# Fitting a nanobody to an MmcQ/YjbR family protein

A surface that mixes charges with hydrophobic side chains poses a chemical problem: a binder must cover the greasy patches without stripping water from charged groups and leaving them unpaired. This site, on an MmcQ/YjbR family DNA-binding protein from Bacteroidota, set glutamates and arginines among leucines, an isoleucine and a tyrosine.

Target sequence: MTLEDLRQTCISLPHVTEDVKYGTDLCFSIGNKIFCGTRIEGPFRTGIKCEESDFAHLVEREGIVPMPRLSKTFWIRIEKANSLTPAEWKNYLRKSYALVLSTLPLKVRQSLK

Starting nanobody (VHH): EVQLVESGGGLVQAGGSLRLFCAASGFIISDFLMAWLRQAPGKRREWVASITNTGFTLYADSVRDRFTISRDNAKNTVSLQMNSLKPEDTAIYFCAAYDPGEDKSNRGDFGPDHWGQGTQVTVSS

Predicted starting complex, target first:
Amino acid sequence: MTLEDLRQTCISLPHVTEDVKYGTDLCFSIGNKIFCGTRIEGPFRTGIKCEESDFAHLVEREGIVPMPRLSKTFWIRIEKANSLTPAEWKNYLRKSYALVLSTLPLKVRQSLK
Amino acid sequence: EVQLVESGGGLVQAGGSLRLFCAASGFIISDFLMAWLRQAPGKRREWVASITNTGFTLYADSVRDRFTISRDNAKNTVSLQMNSLKPEDTAIYFCAAYDPGEDKSNRGDFGPDHWGQGTQVTVSS
Repeated sequence: MTLEDLRQTCISLPHVTEDVKYGTDLCFSIGNKIFCGTRIEGPFRTGIKCEESDFAHLVEREGIVPMPRLSKTFWIRIEKANSLTPAEWKNYLRKSYALVLSTLPLKVRQSLK
Repeated sequence: EVQLVESGGGLVQAGGSLRLFCAASGFIISDFLMAWLRQAPGKRREWVASITNTGFTLYADSVRDRFTISRDNAKNTVSLQMNSLKPEDTAIYFCAAYDPGEDKSNRGDFGPDHWGQGTQVTVSS
């Protein structure tokens, strides 16, 4: 999983916007809420939101930890790109998108359509 | 002394073009993630474009396909070509440098390692 592969996967989802946060992190959002953030350059680090059941088993993998300050909402930090297979990357990125989309106020969700 | 100095701003008609330059002194940009940010009156500073130390480029949605970031490591400069300018592009534009190997999140220091004073771009309708 390269930065460009991750970017292409994220921007292929409906209504996704990109922004750089902190100068060093490329962030993908739906309705102005981030569902994936990744470092642009330097050590690999990618954060995504998970379902509670996915969180429980993913954080046991080498290279995946609970995201600091966001573990109560089941965010993980993936520190090694090979901790997920290419299929798992696509699956969990799509799930993170869906989870964040579901948290948007109804007014915002309706405006996306 | 370490400095980033922006230039090339000015007044331009909508649909026009400008090229901004950022000259670095006191450090070598080739090791840094370089970025352009902008701030319009009454608005938060926002990201415009970035270029990695290996030359990979990223753009905000609002400027994609209109703006081009580039770097000239031999001259220690970064530039931003701005085409098809719109009134909403009116802002002070800042050049910034970020060390890509440093994790600032643990210290709460999210600012660039170096940044300049900015150059004003004004797009009239």

All structures and binding outcomes here were computed, and none was measured. Each round applied one or two swaps to the running best. Numbering is sequential along each chain and follows no antibody scheme, and residues belong to the nanobody unless assigned to the target.

## CDR2 beside the target's helix and strands

The first round made Phe56Tyr in CDR2, where phenylalanine rested against the target's helical residues Leu3 and Glu4. The variant ranked far better and became the running best. Tyrosine kept both contacts and added a hydrogen bond to target Glu4. Its ring probably preserved the fit while its hydroxyl gave the carboxylate a partner.

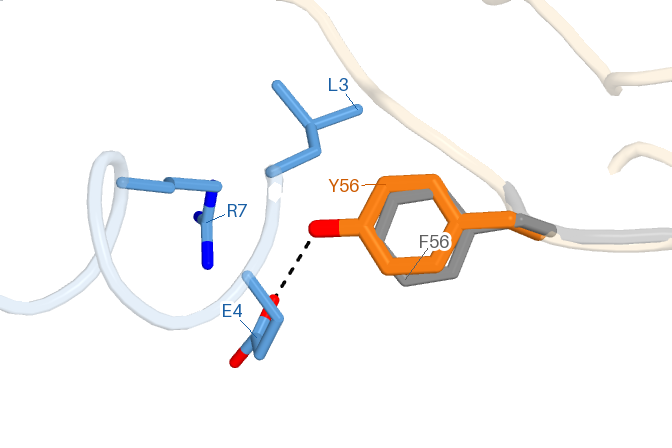
Phe56Tyr beside target Leu3, Glu4 and Arg7, with the old side chain gray, the new one orange and target residues blue. In every panel, a dashed line is a polar contact in that particular model; the description keeps to bonds found in a majority of the models.

Next came Leu58Met/Asp99Glu. Leu58 in CDR2 lay against target Leu26 and Ile40, while Asp99 in CDR3 only grazed target Arg39. This pair ranked far worse and was dropped. No reliable pose emerged, so new contacts could not be read. Branched leucine may have suited the hydrophobic patch better than flexible methionine, but either swap could have been responsible.

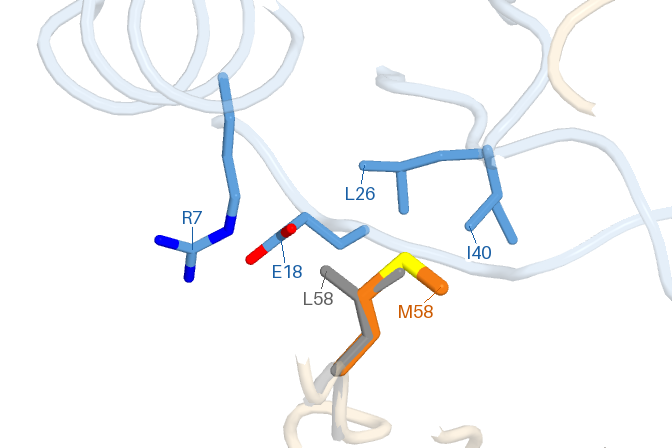
Leu58Met, with the variant laid onto the earlier pose, near target Arg7, Glu18, Leu26 and Ile40.

## The CDRs around the target's Ile40 loop

Pro100Arg changed a CDR3 proline that touched target Glu41 and made a backbone hydrogen bond with target Arg39. It ranked far worse, and the nanobody could not be placed with confidence. Losing proline's backbone constraint may have unsettled the loop, perhaps compounded by a positive charge near target Arg39. Proline stayed.

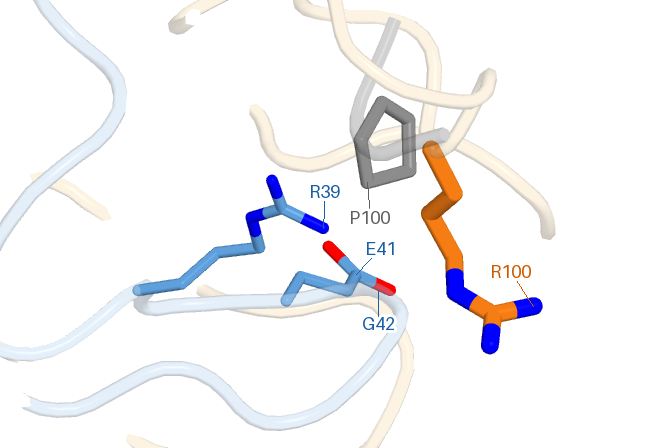
Pro100Arg with target Arg39, Glu41 and Gly42.

In CDR1, Leu33Tyr replaced a leucine nestled against target Thr24 and Ile40. The result ranked far worse and was set aside. With no dependable pose, the reason remained a guess: a broad, rigid ring may not have fitted where leucine did.

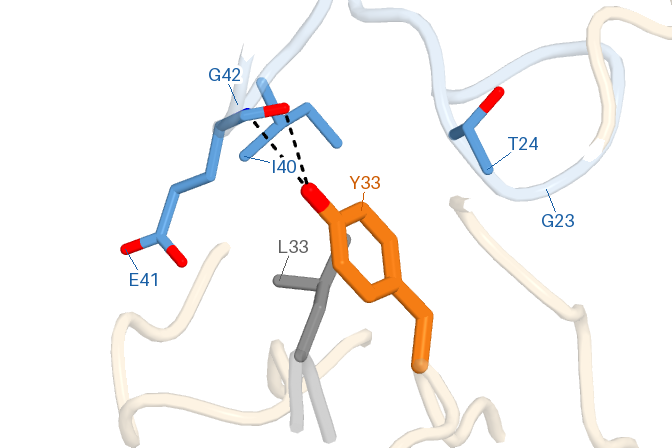
Leu33Tyr among target Gly23, Thr24, Ile40, Glu41 and Gly42.

Ile28Ser, also in CDR1, altered a residue with no lasting hold on the target. The ranking was essentially unchanged, and isoleucine was retained. Serine made no stable contact either, which probably explained why a smaller, more polar side chain mattered so little.

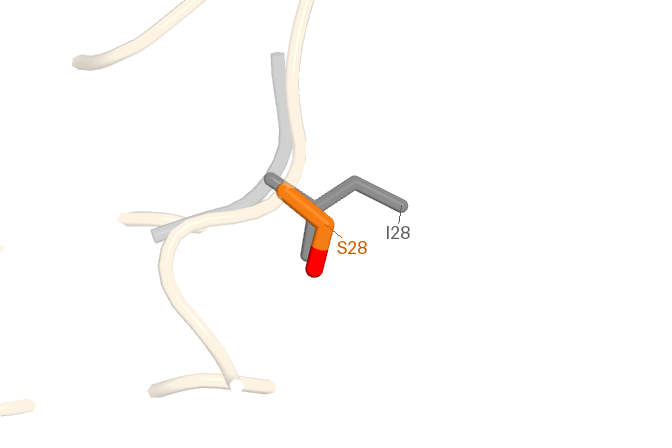
Ile28Ser, with no target residue near enough to draw.

The following round combined Thr52Ser/Gly101Ala. Thr52 in CDR2 leaned on target Glu41, and Gly101 in CDR3 brushed target Arg39 and Pro43. The combination ranked worse and was not kept. Serine formed a hydrogen bond to target Glu41 in place of threonine's packing, while alanine only skimmed target Arg39. The new bond may not have repaid the lost packing, although the alanine could also have contributed.

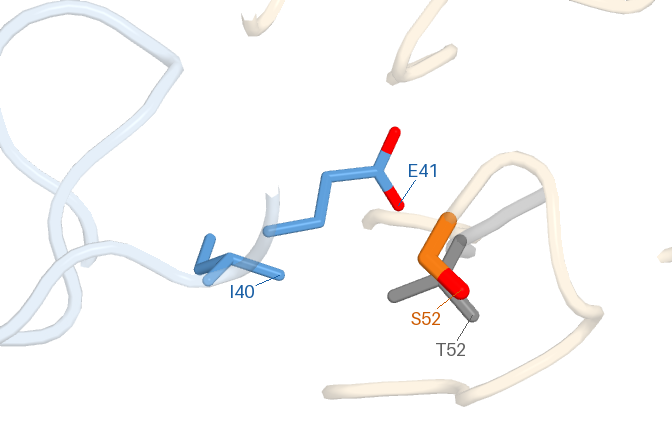
Thr52Ser beside target Ile40 and Glu41.

Pro100Leu/Gly101Ile put two bulky hydrophobic residues into CDR3. The proline had lain on target Glu41 and bonded through its backbone to target Arg39, and the glycine had lightly touched target Arg39 and Pro43. This variant ranked worse, leaving the running best in place.

Leu100 still met target Glu41 but lacked the backbone bond, and Ile101 just reached target Pro43. Elsewhere, Asn53 lost a hydrogen bond to target Glu41, Asp103 gained packing and a salt bridge with target Arg39, and Asn106 gained a hydrogen bond to target Arg77. The loop apparently rearranged at a cost that its new contacts did not cover.

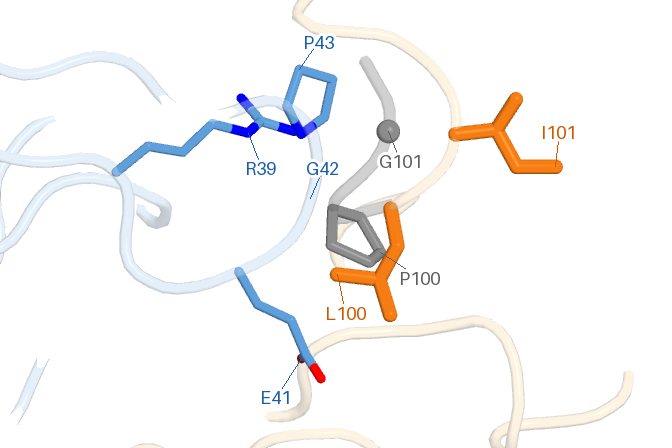
Pro100Leu/Gly101Ile with target Arg39, Glu41, Gly42 and Pro43.

## CDR3 between the target's Tyr22 and Arg39

Gly101Glu/Pro112Ala paired the glycine at the fringe of target Arg39 and Pro43 with a CDR3 proline that had no consistent target contact. It ranked better, and both swaps were carried forward. Glu101 only grazed target Arg39, Gly42 and Pro43, and Ala112 found no partner.

The clearer changes lay elsewhere in the loop: Lys104 settled on target Thr24, and Ser105 took over from Phe110 against target Tyr22. The benefit may therefore have come from a reshaped CDR3, though neither swap could be credited alone.

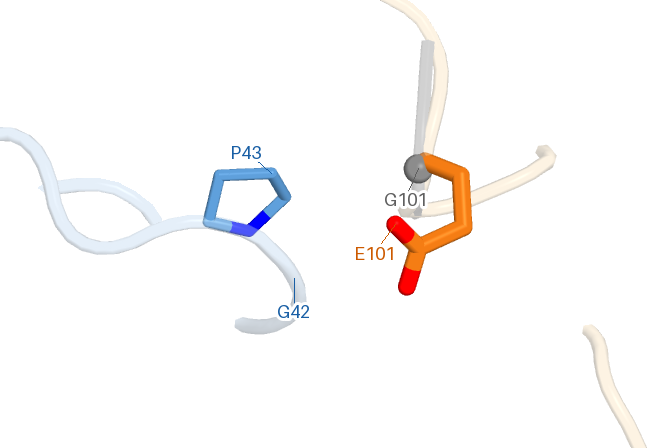
Gly101Glu near target Gly42 and Pro43.

In Tyr98His/Lys104Val, the CDR3 tyrosine had covered target Gly23 and Thr24, and the lysine had also touched that threonine. The pair ranked far worse and was discarded. The nanobody adopted a different pose, with His98 on target Tyr22 and Val104 against target Lys21, Tyr22, Asp25 and Cys27. One or both original side chains probably helped to hold the earlier orientation.

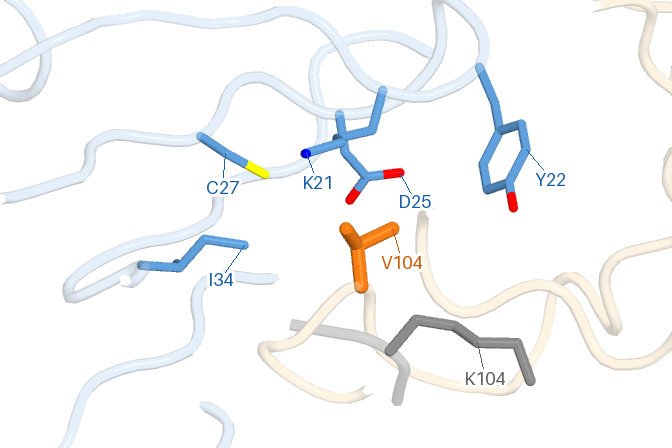
Lys104Val, with the old binder laid onto the new pose, near target Lys21, Tyr22, Asp25, Cys27 and Ile34.

Pro100Leu was then tried alone, at the proline that contacted target Glu41 and made the backbone bond to target Arg39. Against the running best, it ranked far worse and was rejected. Leucine again kept the packing and lost the bond. Asp103 also lost its salt bridge to target Arg45, while Lys104 and Ser105 left target Thr24 and Tyr22. Such spreading losses suggested that proline, whose ring restricts the backbone, organized much of CDR3.

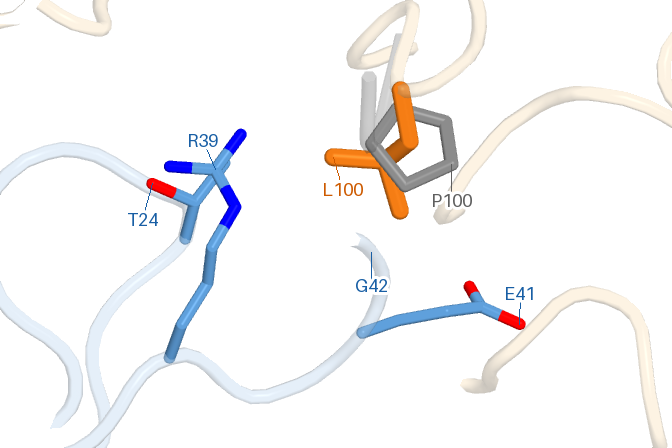
Pro100Leu with target Thr24, Arg39, Glu41 and Gly42.

## Aromatic side chains in CDR2 and CDR3

Tyr56Phe/Tyr98Ser changed two tyrosines. Tyr56 had rested on target Leu3 and Glu4, hydrogen bonding to the latter, and Tyr98 had lain over target Gly23 and Thr24. The design ranked far worse, so both tyrosines stayed.

In a shifted pose, Phe56 had no stable contact and Ser98 only brushed target Tyr22 and Thr24. Leu58 left target Leu26, Asp61 lost its bond to the backbone of target Glu18, and Phe110 replaced Ser105 on target Tyr22. Because phenylalanine had reached the helix in the starting design, losing the ring at 98 plausibly contributed to the shift, but this round did not separate the swaps.

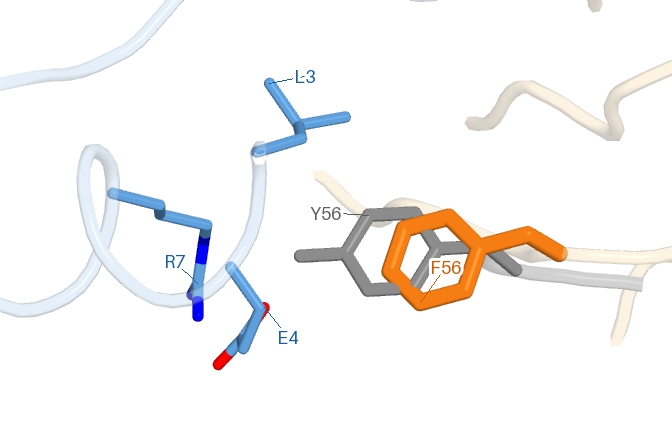
Tyr56Phe beside target Leu3, Glu4 and Arg7.

Phe110Arg replaced a CDR3 ring that by now only skimmed target Val20 and Gly23. It ranked about level with the running best and was not adopted. Arginine made no persistent contact, suggesting that this position contributed little in the current loop arrangement.

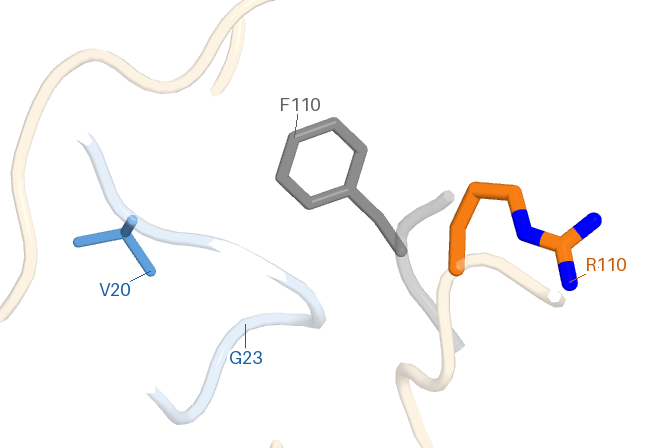
Phe110Arg near target Val20 and Gly23.

## CDR2 and the target's glutamates

Asn53Arg changed a CDR2 residue that lay against target Glu41 and hydrogen bonded to it through both backbone and side chain. The swap ranked better and joined the running best. Arginine preserved the backbone bond and the packing, while a salt bridge replaced the neutral side-chain bond. Matching the glutamate's charge without giving up the existing fit was the likely advantage.

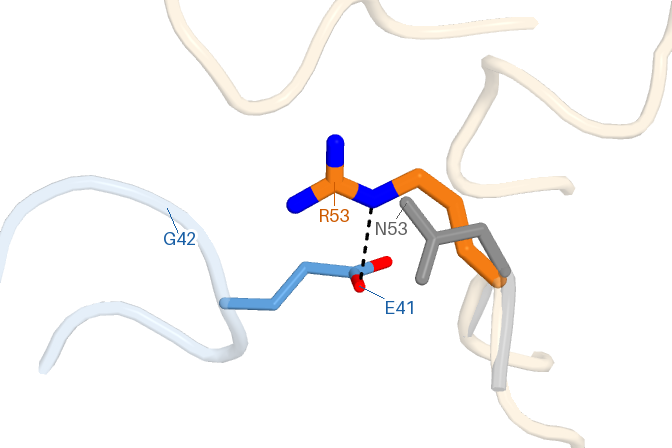
Asn53Arg with target Glu41 and Gly42.

Tyr56Asp/Ser105Tyr followed. The tyrosine had contacted target Leu3 and Glu4, with a hydrogen bond to the glutamate, and the serine had sat against target Tyr22. This pairing ranked far worse and went no further. Asp56 held no steady contact, while Tyr105 merely grazed target Tyr22, Pro68, Arg69 and Arg77. Removing a ring and placing an acid near target Glu4 offered a plausible explanation, although the bulk at 105 could have added to the cost.

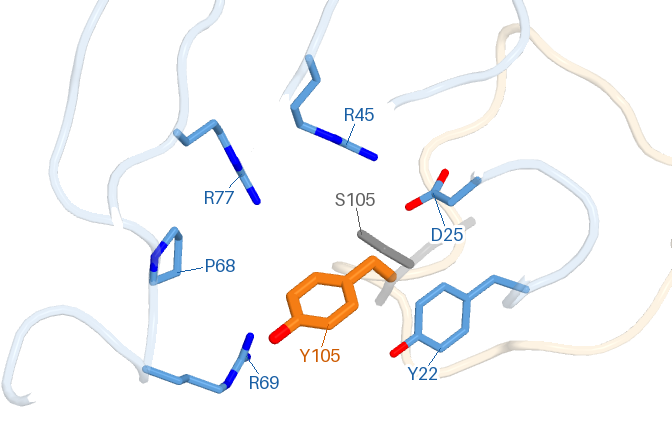
Ser105Tyr among target Tyr22, Asp25, Arg45, Pro68, Arg69 and Arg77.

Thr52Arg/Gly108Ala altered the threonine resting on target Glu41 and a CDR3 glycine in faint contact with target Tyr22. The variant ranked far worse, and neither swap was retained. Arg52 lay against target Ile40 and Glu41 and hydrogen bonded to the isoleucine's backbone, while Ala108 had no regular contact. These contacts did not explain the drop; crowding beside Arg53 or lost flexibility at 108 were both possible.

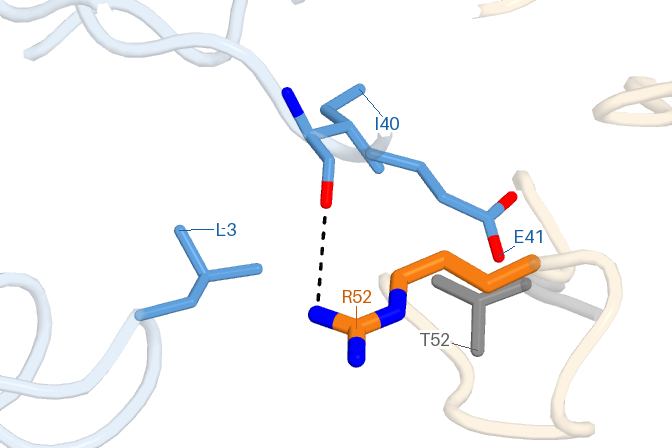
Thr52Arg beside target Leu3, Ile40 and Glu41.

## CDR3 beside the target's Tyr22

Ser105His exchanged the serine touching target Tyr22 for a polar ring. The two designs ranked about the same, and serine stayed. Histidine met the same tyrosine, so there appeared to be room for a larger residue but little reward for it.

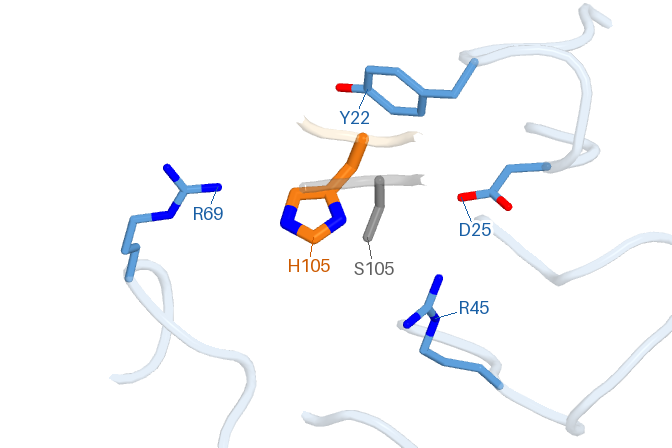
Ser105His with target Tyr22, Asp25, Arg45 and Arg69.

Asp109Phe replaced a CDR3 acid that only just reached target Tyr22. It ranked worse and was left behind. Phenylalanine found no stable contact, and Lys104 came away from target Thr24. The aspartate may have supported the loop's shape, and an exposed hydrophobic ring would have offered little in return.

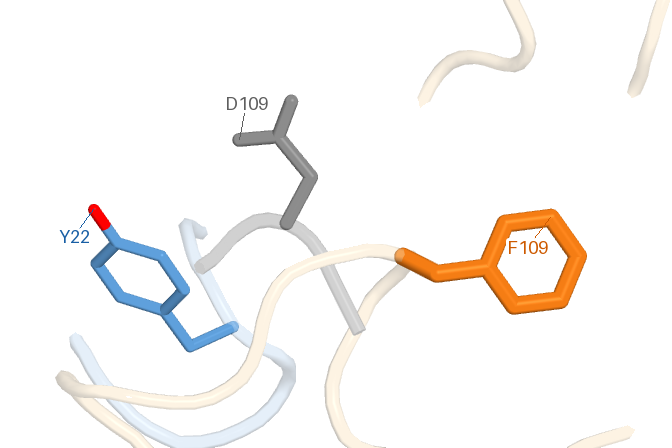
Asp109Phe near target Tyr22.

Ser105Asn put an amide in place of the serine lying against target Tyr22. The ranking hardly moved, and the running best stood. Asparagine made no lasting contact, which implied that the packing at this position was dispensable.

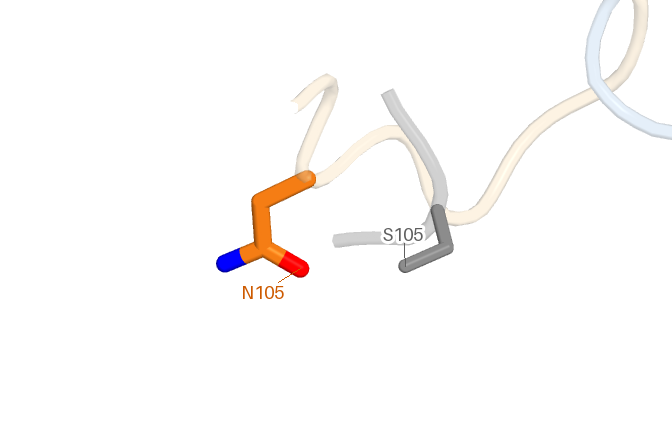
Ser105Asn, with the old binder laid onto the new pose and no target residue near enough to draw.

## The whole interface

The best design overall carried Asn53Arg/Phe56Tyr/Gly101Glu/Pro112Ala. It ranked far better than the start, and its interface was predicted with confidence.

Final sequence: EVQLVESGGGLVQAGGSLRLFCAASGFIISDFLMAWLRQAPGKRREWVASITRTGYTLYADSVRDRFTISRDNAKNTVSLQMNSLKPEDTAIYFCAAYDPEEDKSNRGDFGADHWGQGTQVTVSS

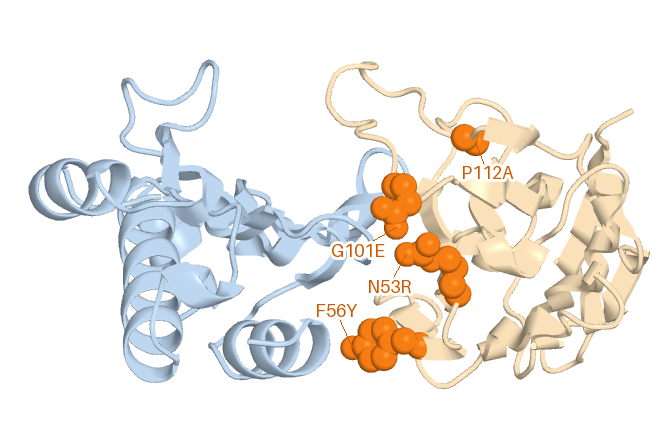
The final complex, with the target pale blue, the nanobody pale orange and side chains that differ from the start as orange spheres.

The predictions favored side chains that paired with the target's glutamates while preserving packing: tyrosine at 56 for target Glu4 and arginine at 53 for target Glu41. Around target Ile40 and Glu41, they favored keeping leucine at 33 and, on the weaker evidence of paired swaps, leucine at 58 and threonine at 52. The framework supplied further contacts from positions that were never varied, including Trp47 on target Asp19 and Val20, and Asp61 and Arg64 at target Glu18.

In CDR3, the preferred arrangement had proline at 100 and a tyrosine at 98 spanning target Tyr22 to Thr24. Pro100 and Glu102 made backbone bonds to target Arg39, and Asp103 paired with target Arg45. Glu101 and Ala112 were favored together, while positions 28, 105 and 110 tolerated the single swaps tried.

The predictions argued against a large ring at 33, replacing Pro100 or putting phenylalanine at 109. Designs with an acid at 56, arginine at 52 or a smaller residue at 98 also fared poorly, though each carried a second swap. For this site, they favored adding a polar partner where the surrounding packing and backbone bonds could stay intact.